The target is a DUF1499 domain-containing protein from Actinomycetes, and the sequence here may be just one domain of it. The site is a face of beta strands with adjoining loops, and the binder is a nanobody. All structures and outcomes are computed, so each change in binding is a prediction rather than a measurement.

Target: MGLFASNGTLEKSYSDDVDAVRTAITEHCREQGHHLGSVSQDQMRFEVSTKRTAMNWGTAVVLTLTPTGSGTNVVIDYDNVDGSPRALMDGRKNTKTITKFVDGLSATLHG

Starting nanobody: QVQLVESGGGLVQPGGSLRLSCAASGSMSKPFAMGWYRQAPGEQRESVASMFGDGETMYADSVKGRFTISRDNAKNTVALQMNSLKPEDTAVYYCHALQFRRGRIRQYWGQGTQVTVSS

Predicted starting complex, target first:
Amino acid sequence: MGLFASNGTLEKSYSDDVDAVRTAITEHCREQGHHLGSVSQDQMRFEVSTKRTAMNWGTAVVLTLTPTGSGTNVVIDYDNVDGSPRALMDGRKNTKTITKFVDGLSATLHG
Amino acid sequence: QVQLVESGGGLVQPGGSLRLSCAASGSMSKPFAMGWYRQAPGEQRESVASMFGDGETMYADSVKGRFTISRDNAKNTVALQMNSLKPEDTAVYYCHALQFRRGRIRQYWGQGTQVTVSS
Repeated sequence: MGLFASNGTLEKSYSDDVDAVRTAITEHCREQGHHLGSVSQDQMRFEVSTKRTAMNWGTAVVLTLTPTGSGTNVVIDYDNVDGSPRALMDGRKNTKTITKFVDGLSATLHG
Repeated sequence: QVQLVESGGGLVQPGGSLRLSCAASGSMSKPFAMGWYRQAPGEQRESVASMFGDGETMYADSVKGRFTISRDNAKNTVALQMNSLKPEDTAVYYCHALQFRRGRIRQYWGQGTQVTVSS
């Protein structure tokens, strides 16, 4: 069996326009205590480190927004911070933190 | 090419103190976060302390009140002051840095420095 990386890419399509998605990213990070870093000049790329706790070492995230005819597409590149070989030993990606982040973003948009 | 280099490890008696230092070599621009992790033999690596660019810090419960993370802005280095050391603090301590660069995620780990607390 090969090694499984601690990083990955997710893709989400929203019916909301780009301005709504940008606002939701900012609000989600503020509400959850995620560290929002640089925003690109075109305001289409957002750099985030999810909140770290004693039990959760956080995830580095880059969100890239692309407007579509029906809304906004978001590419979500992530890399877990733990860097631990143990996360690779069980042969499964640890996606719990990034999944929670994305679910929270969707909830912020819709409600 | 960025390398993190730890220093300050060693052998110390219980109750003693050590100060770890971590310097980035090469041309590393401001990291988003820097921190310390440790790993004892047969155990998983655990977070010890982190500092973000805004000055916010996080500490593992097992080290709160005994360890202090600090940053030397002039040298772009991070240090860990470890007081009241216990045998369970024995581990290899690793420096870590997180950087976003041109939309890419970069993580850097040092080679580790051994801390041994033994009576």

Numbering runs sequentially along each chain, without an antibody scheme, and substitutions are always in the binder. At the start, its CDR3 lies across target A60, V62 and D79, CDR1 and CDR2 sit near target H35 and R52, and the framework meets target W57 and V81 to G83. Each design is built on and compared with the best so far, which I call the template.

The binder with R to G at position 102 is predicted to be a comparable hit to the template. This CDR3 residue only grazes target R45, whether it is arginine or glycine, so the long charged side chain seems to contribute little. The template stays as it is.

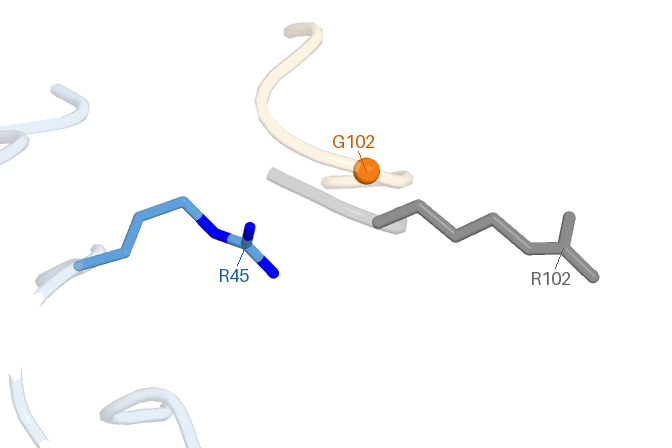
R to G at position 102 near target R45, with the old side chain in gray, the new one in orange and the target in blue. Each close-up shows one of several predicted models, with close polar atoms joined by dashes; a bond that most other predictions lack is treated as absent in the text.

For F to P at position 32, S to T at 50, F to V at 52 and F to M at 100, predicted binding heads sharply downward. In the template, binder F32 rests on target H35, G37 and S49, binder S50 hydrogen-bonds to target R52, binder F52 lies against target H35 and R52, and binder F100 covers target E47, A60 and V62. The new design has no reliable pose. Losing so much aromatic surface is a plausible cause, but no single substitution can be blamed.

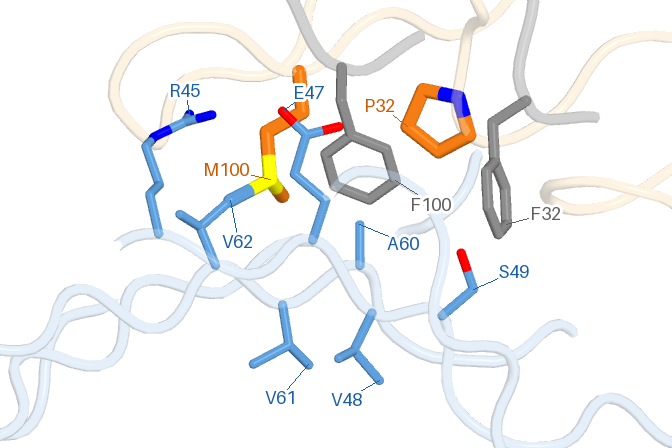
F to M at 100 and F to P at 32, with target E47, S49, A60 and V62.

The modelled outcome of I to L at position 105 is a greatly destabilized complex. The CDR3 isoleucine sits on the target's strands, touching A60, V61, V62, Y78 and D79, while the leucine version cannot be placed with confidence. The two are equally large and similarly hydrophobic, so I infer that shape matters: isoleucine branches closer to the backbone, which also suits an extended chain.

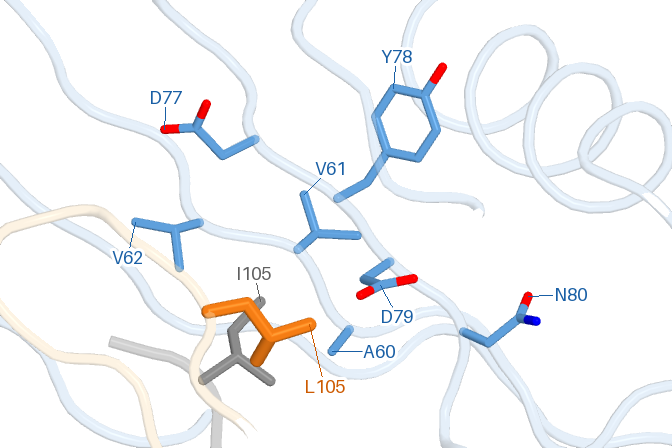
I to L at 105, with target A60 to V62 and D77 to N80.

When F to L at position 32, A to P at 33, L to Y at 98 and F to A at 100 enter the template, predicted binding declines steeply. Binder A33 only brushes target R52, but binder L98 and F100 both cover target A60. No dependable pose emerges. Alanine removes the ring at 100 and proline constrains CDR1, though their effects cannot be separated from the rest.

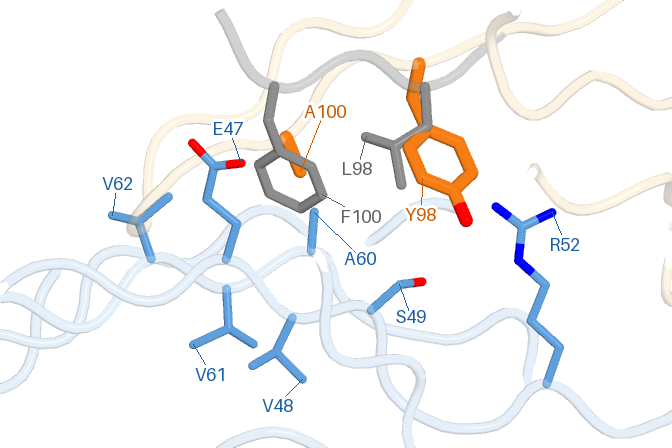
L to Y at 98 and F to A at 100, overlaid on the template's pose near target E47, A60 and V62.

With F to N at position 32, F to E at 52, D to S at 54 and M to Y at 58, the binder is a far weaker predicted hit. Binder D54 and M58 have only glancing contacts, with target H35 and R52 respectively. The bigger chemical change is that the rings flanking target H35 become polar side chains, which may be why the model finds no convincing placement.

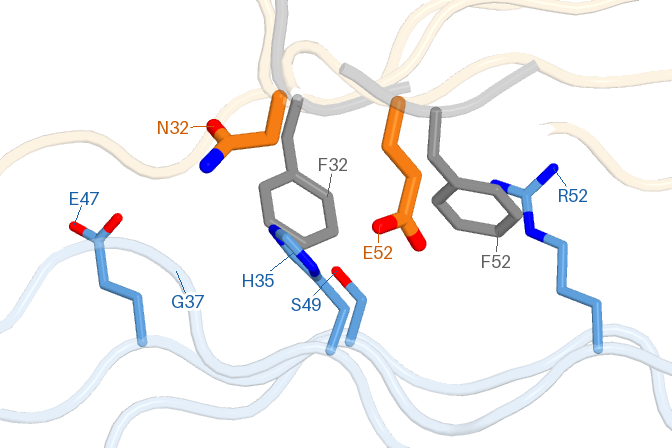
F to E at 52 and F to N at 32, with target H35, G37, S49 and R52.

For F to L at position 100 alone, the predicted direction is strongly downward. The phenylalanine spans target E47, A60 and V62, and with leucine the pose becomes uncertain. Being hydrophobic is apparently not enough here; a broad, flat ring probably covers these strands better.

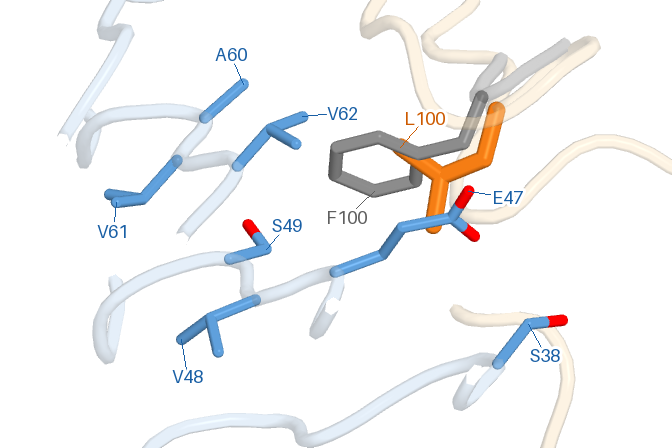
F to L at 100, overlaid on the template's pose near target E47, A60 and V62.

Together, F to L at position 32, F to W at 52, L to N at 98 and F to P at 100 are predicted to destabilize the complex severely. There is no trustworthy pose from which to read new contacts. The design again loses the ring over target V62, and it puts a polar amide where leucine meets target A60, so it says little about tryptophan at 52 by itself.

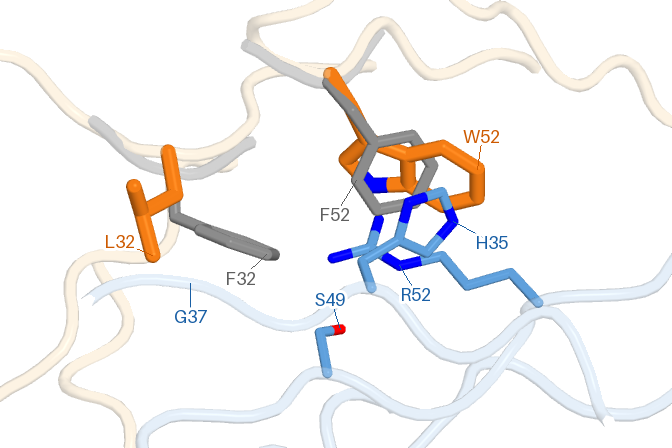
F to W at 52 and F to L at 32, overlaid on the template's pose near target H35, S49 and R52.

When Q to V at position 107 is introduced, binding is expected to decline. The CDR3 glutamine hydrogen-bonds to target D79 and the backbone of N80, and leans on V81. Valine only skims D79, and binder W109 also loses contact with target D82. This spot seems to call for reach and hydrogen-bonding groups, and valine has neither.

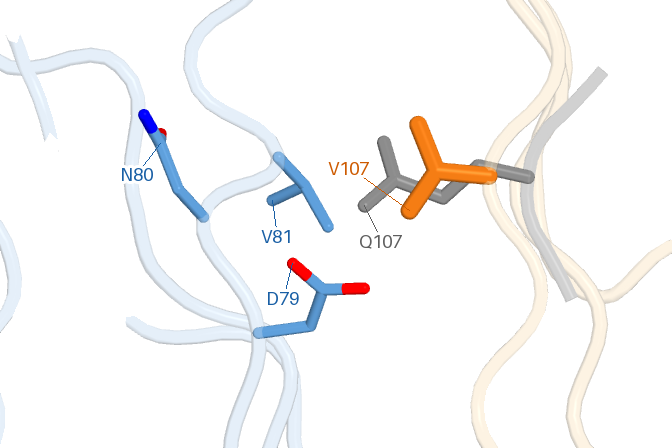
Q to V at 107, with target D79, N80 and V81.

The binder with L to E at position 98 is predicted to be a much weaker hit. Leucine lies against target A60, whereas glutamate leaves the pose unresolved. A likely reason is the cost of burying a negative charge on a nonpolar patch, near a target surface that already carries acidic residues.

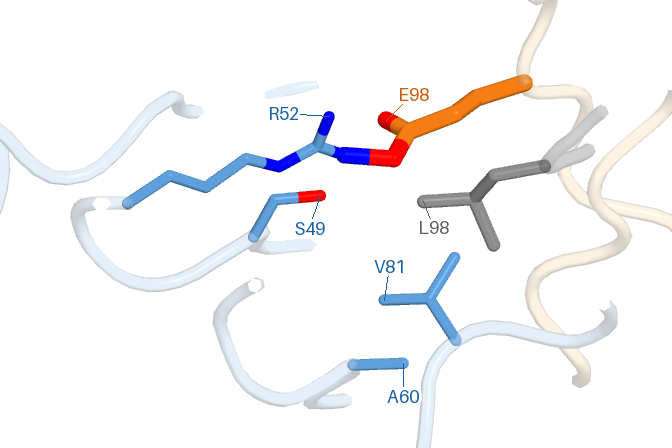
L to E at 98, with target S49, R52, A60 and V81.

For F to L at position 32, L to G at 98, G to R at 103 and I to G at 105, computed binding goes far downward, with no credible pose. The new glycines remove side chains that cover target A60 and its neighbours, and arginine adds bulk where binder G103 just reaches target R45, E47 and V62. Any of these could contribute. The starting nanobody remains the template.

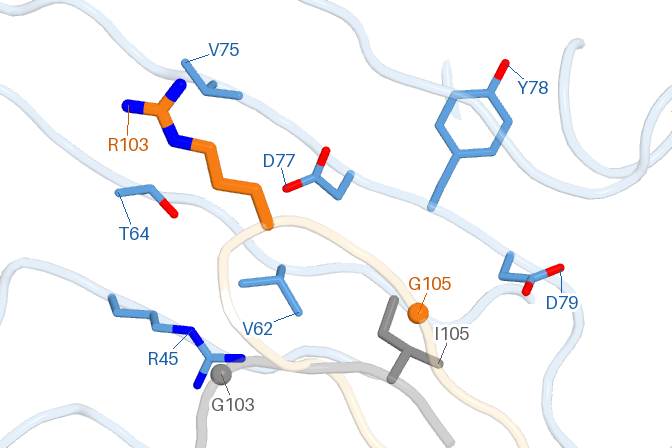
I to G at 105 and G to R at 103, with target R45, V62 and D77 to D79.

The predicted outcome of Q to R at position 107 is a greatly stabilized complex. Arginine turns the hydrogen bond with target D79 into a salt bridge and hydrogen-bonds to the backbone of both N80 and V81. Its long reach, positive charge and multiple donors appear well matched to an acid beside available backbone carbonyls.

The pose also shifts. Binder F32 leaves target H35 for A60 and V81, binder Y37 trades contact with target W57 for a hydrogen bond to the V81 backbone, and binder S50 loses its bond to target R52. This design becomes the template.

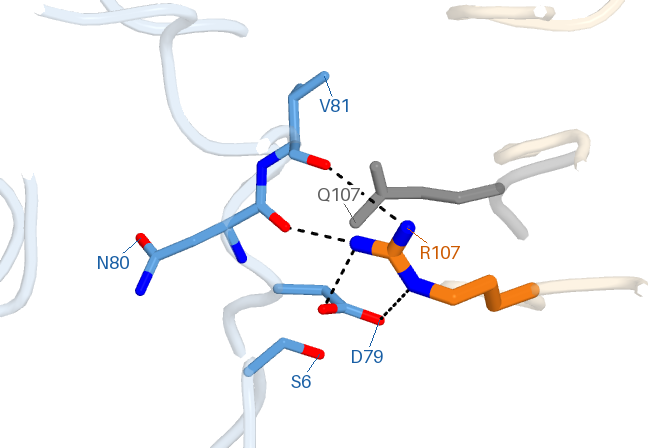
Q to R at 107, with target S6, D79, N80 and V81.

When F to L at position 32, G to T at 103, I to F at 105 and R to K at 107 go in together, predicted binding declines. Lysine keeps the salt bridge to target D79 but not the backbone hydrogen bonds. Binder F105 gives up target V61 and reaches D77, which binder T103 also grazes, and binder L32 moves to target E47. The lost bonds suggest that charge is only part of arginine's value, though lysine is not tested alone.

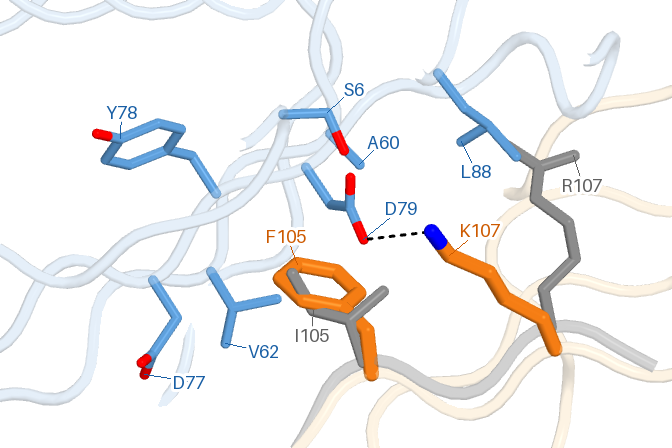
I to F at 105 and R to K at 107, with the old binder overlaid on the new pose near target V62, D77 and D79.

With M to K at position 58, the binder is a comparable hit in the model. This CDR2 methionine lies against target R52, T53 and W57. Lysine keeps the contact with R52 and W57 and hydrogen-bonds to the T53 backbone. That bond may merely repay the cost of taking a charged group partly out of water. The template keeps methionine.

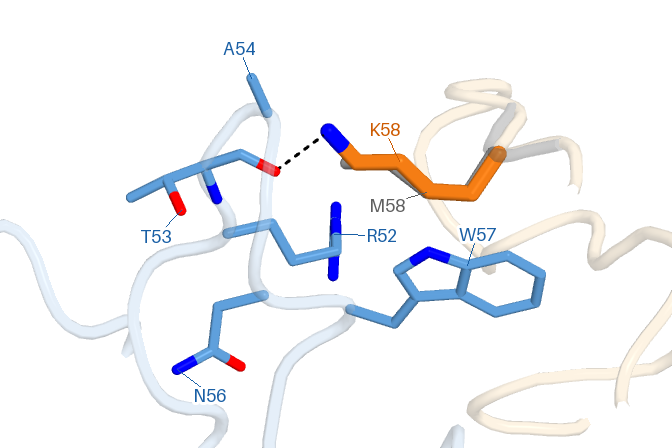
M to K at 58, with target R52, T53 and W57.

For F to L at position 32 by itself, the predicted direction is downward. Phenylalanine touches target S49, A60 and V81, while leucine reaches only V81. Binder F100 gains some contact, but binder Y37 loses its bond to the target V81 backbone and binder L98 leaves target D79. With these particular neighbours, the smaller side chain seems to fill the space less well.

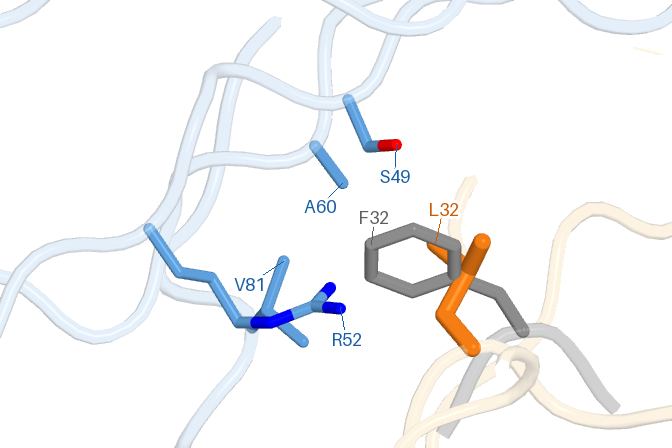
F to L at 32, with target S49, R52, A60 and V81.

Combining F to W at position 32, A to R at 33, S to W at 50 and R to I at 107 is predicted to destabilize the complex heavily, and no firm pose is found. Isoleucine cannot form the salt bridge to target D79. The other substitutions add bulk near target A60, V81 and W57, so crowding may contribute too.

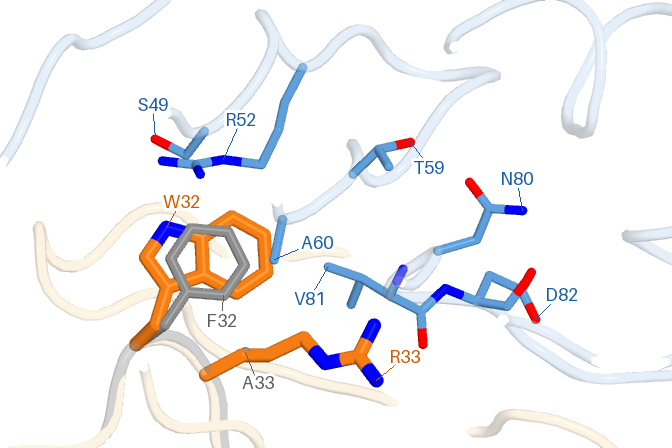
F to W at 32 and A to R at 33, overlaid on the template's pose near target S49, A60 and V81.

When M to F at position 58 is introduced, predicted binding holds steady. The ring keeps the contacts with target R52, T53 and W57 and adds A54, but binder F52 comes away from target W57. The position looks tolerant of quite different side chains, and the template is unchanged.

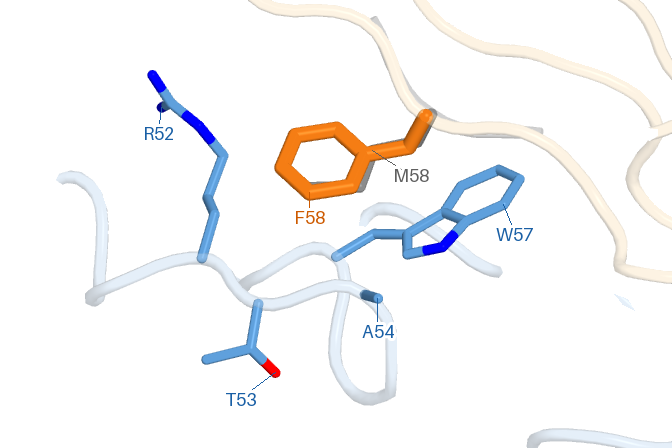
M to F at 58, with target R52, T53, A54 and W57.

The binder with F to L at position 32, M to K at 58, L to I at 98 and R to G at 102 is a stronger predicted hit and becomes the template. Binder L32 now rests on target A60, binder K58 bonds to the target T53 backbone, and binder I98 keeps target V81 while leaving D79. Position 102 has no lasting contact before or after. Binder Y37 exchanges its bond to the target V81 backbone for one to D82 and settles against W57 and G83.

Tested singly, the substitutions at 58 and 102 are neutral in the predictions and the one at 32 is harmful. It is tempting to credit I98, but it is never tested alone, so the gain belongs to the combination.

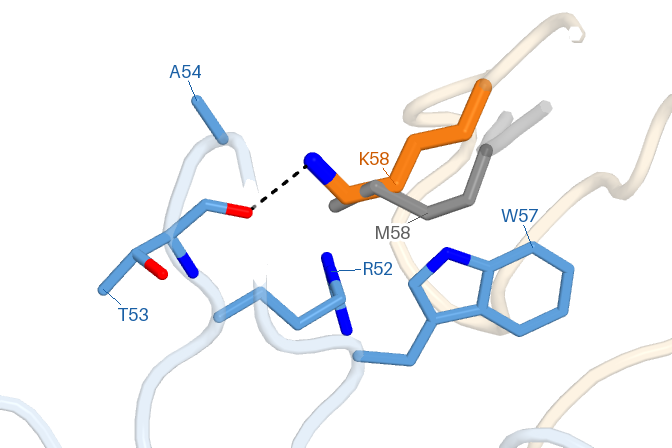
M to K at 58, with target R52, T53, A54 and W57.

The computed outcome of I to F at position 98 is a less stable complex. The ring touches target A60 and D79 as well as V81, so extra contact is no guarantee of a gain. Binder Y37 returns to the target V81 backbone and loses W57, D82 and G83. The bulkier residue may be disturbing that framework fit, and isoleucine stays.

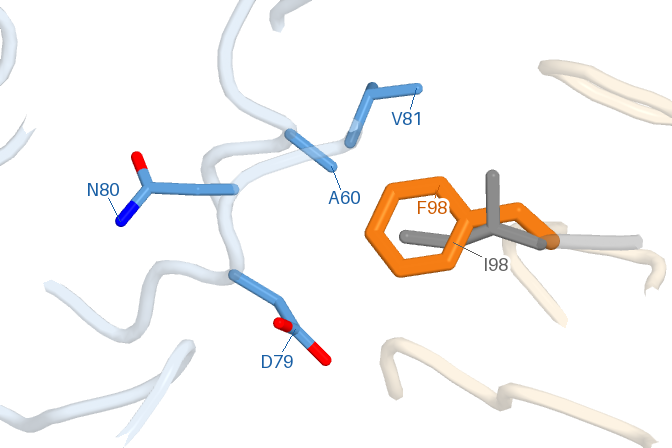
I to F at 98, with target A60, D79, N80 and V81.

The best design overall therefore carries F to L at 32, M to K at 58, L to I at 98, R to G at 102 and Q to R at 107. Its interface is modelled with confidence, and it is predicted to bind far better than the starting nanobody.

Final nanobody: QVQLVESGGGLVQPGGSLRLSCAASGSMSKPLAMGWYRQAPGEQRESVASMFGDGETKYADSVKGRFTISRDNAKNTVALQMNSLKPEDTAVYYCHAIQFRGGRIRRYWGQGTQVTVSS

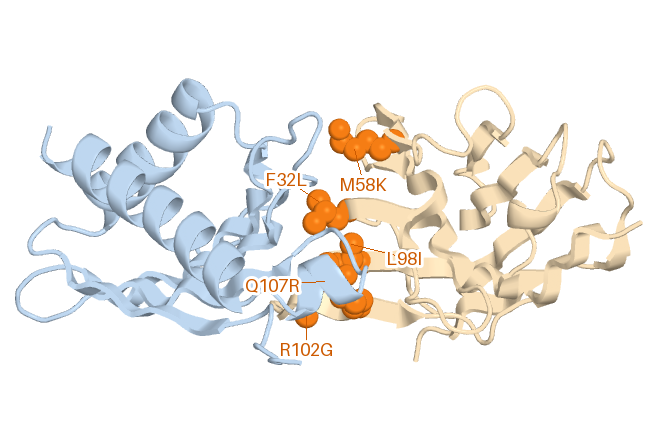
The final complex, with the target in pale blue, the binder in pale orange and the substituted side chains as orange spheres.

For this target, the predictions favor a CDR3 that pairs close nonpolar packing with a positively charged anchor. That means arginine at binder position 107 for target D79 and the N80 and V81 backbone, phenylalanine at 100 and isoleucine at 105 over target A60 and V62, and a medium-sized aliphatic residue at 98 against target V81. Around that core, binder Y37 and F52 meet target W57, and binder D54 and E56 form salt bridges with target R52, although none of these is tested alone.

Binder positions 58 and 102 appear forgiving, while leucine at 32 is favored only in combination. The predictions argue against a short nonpolar residue at 107, an acid or a phenyl ring at 98, and even the conservative-looking leucine at 100 or 105.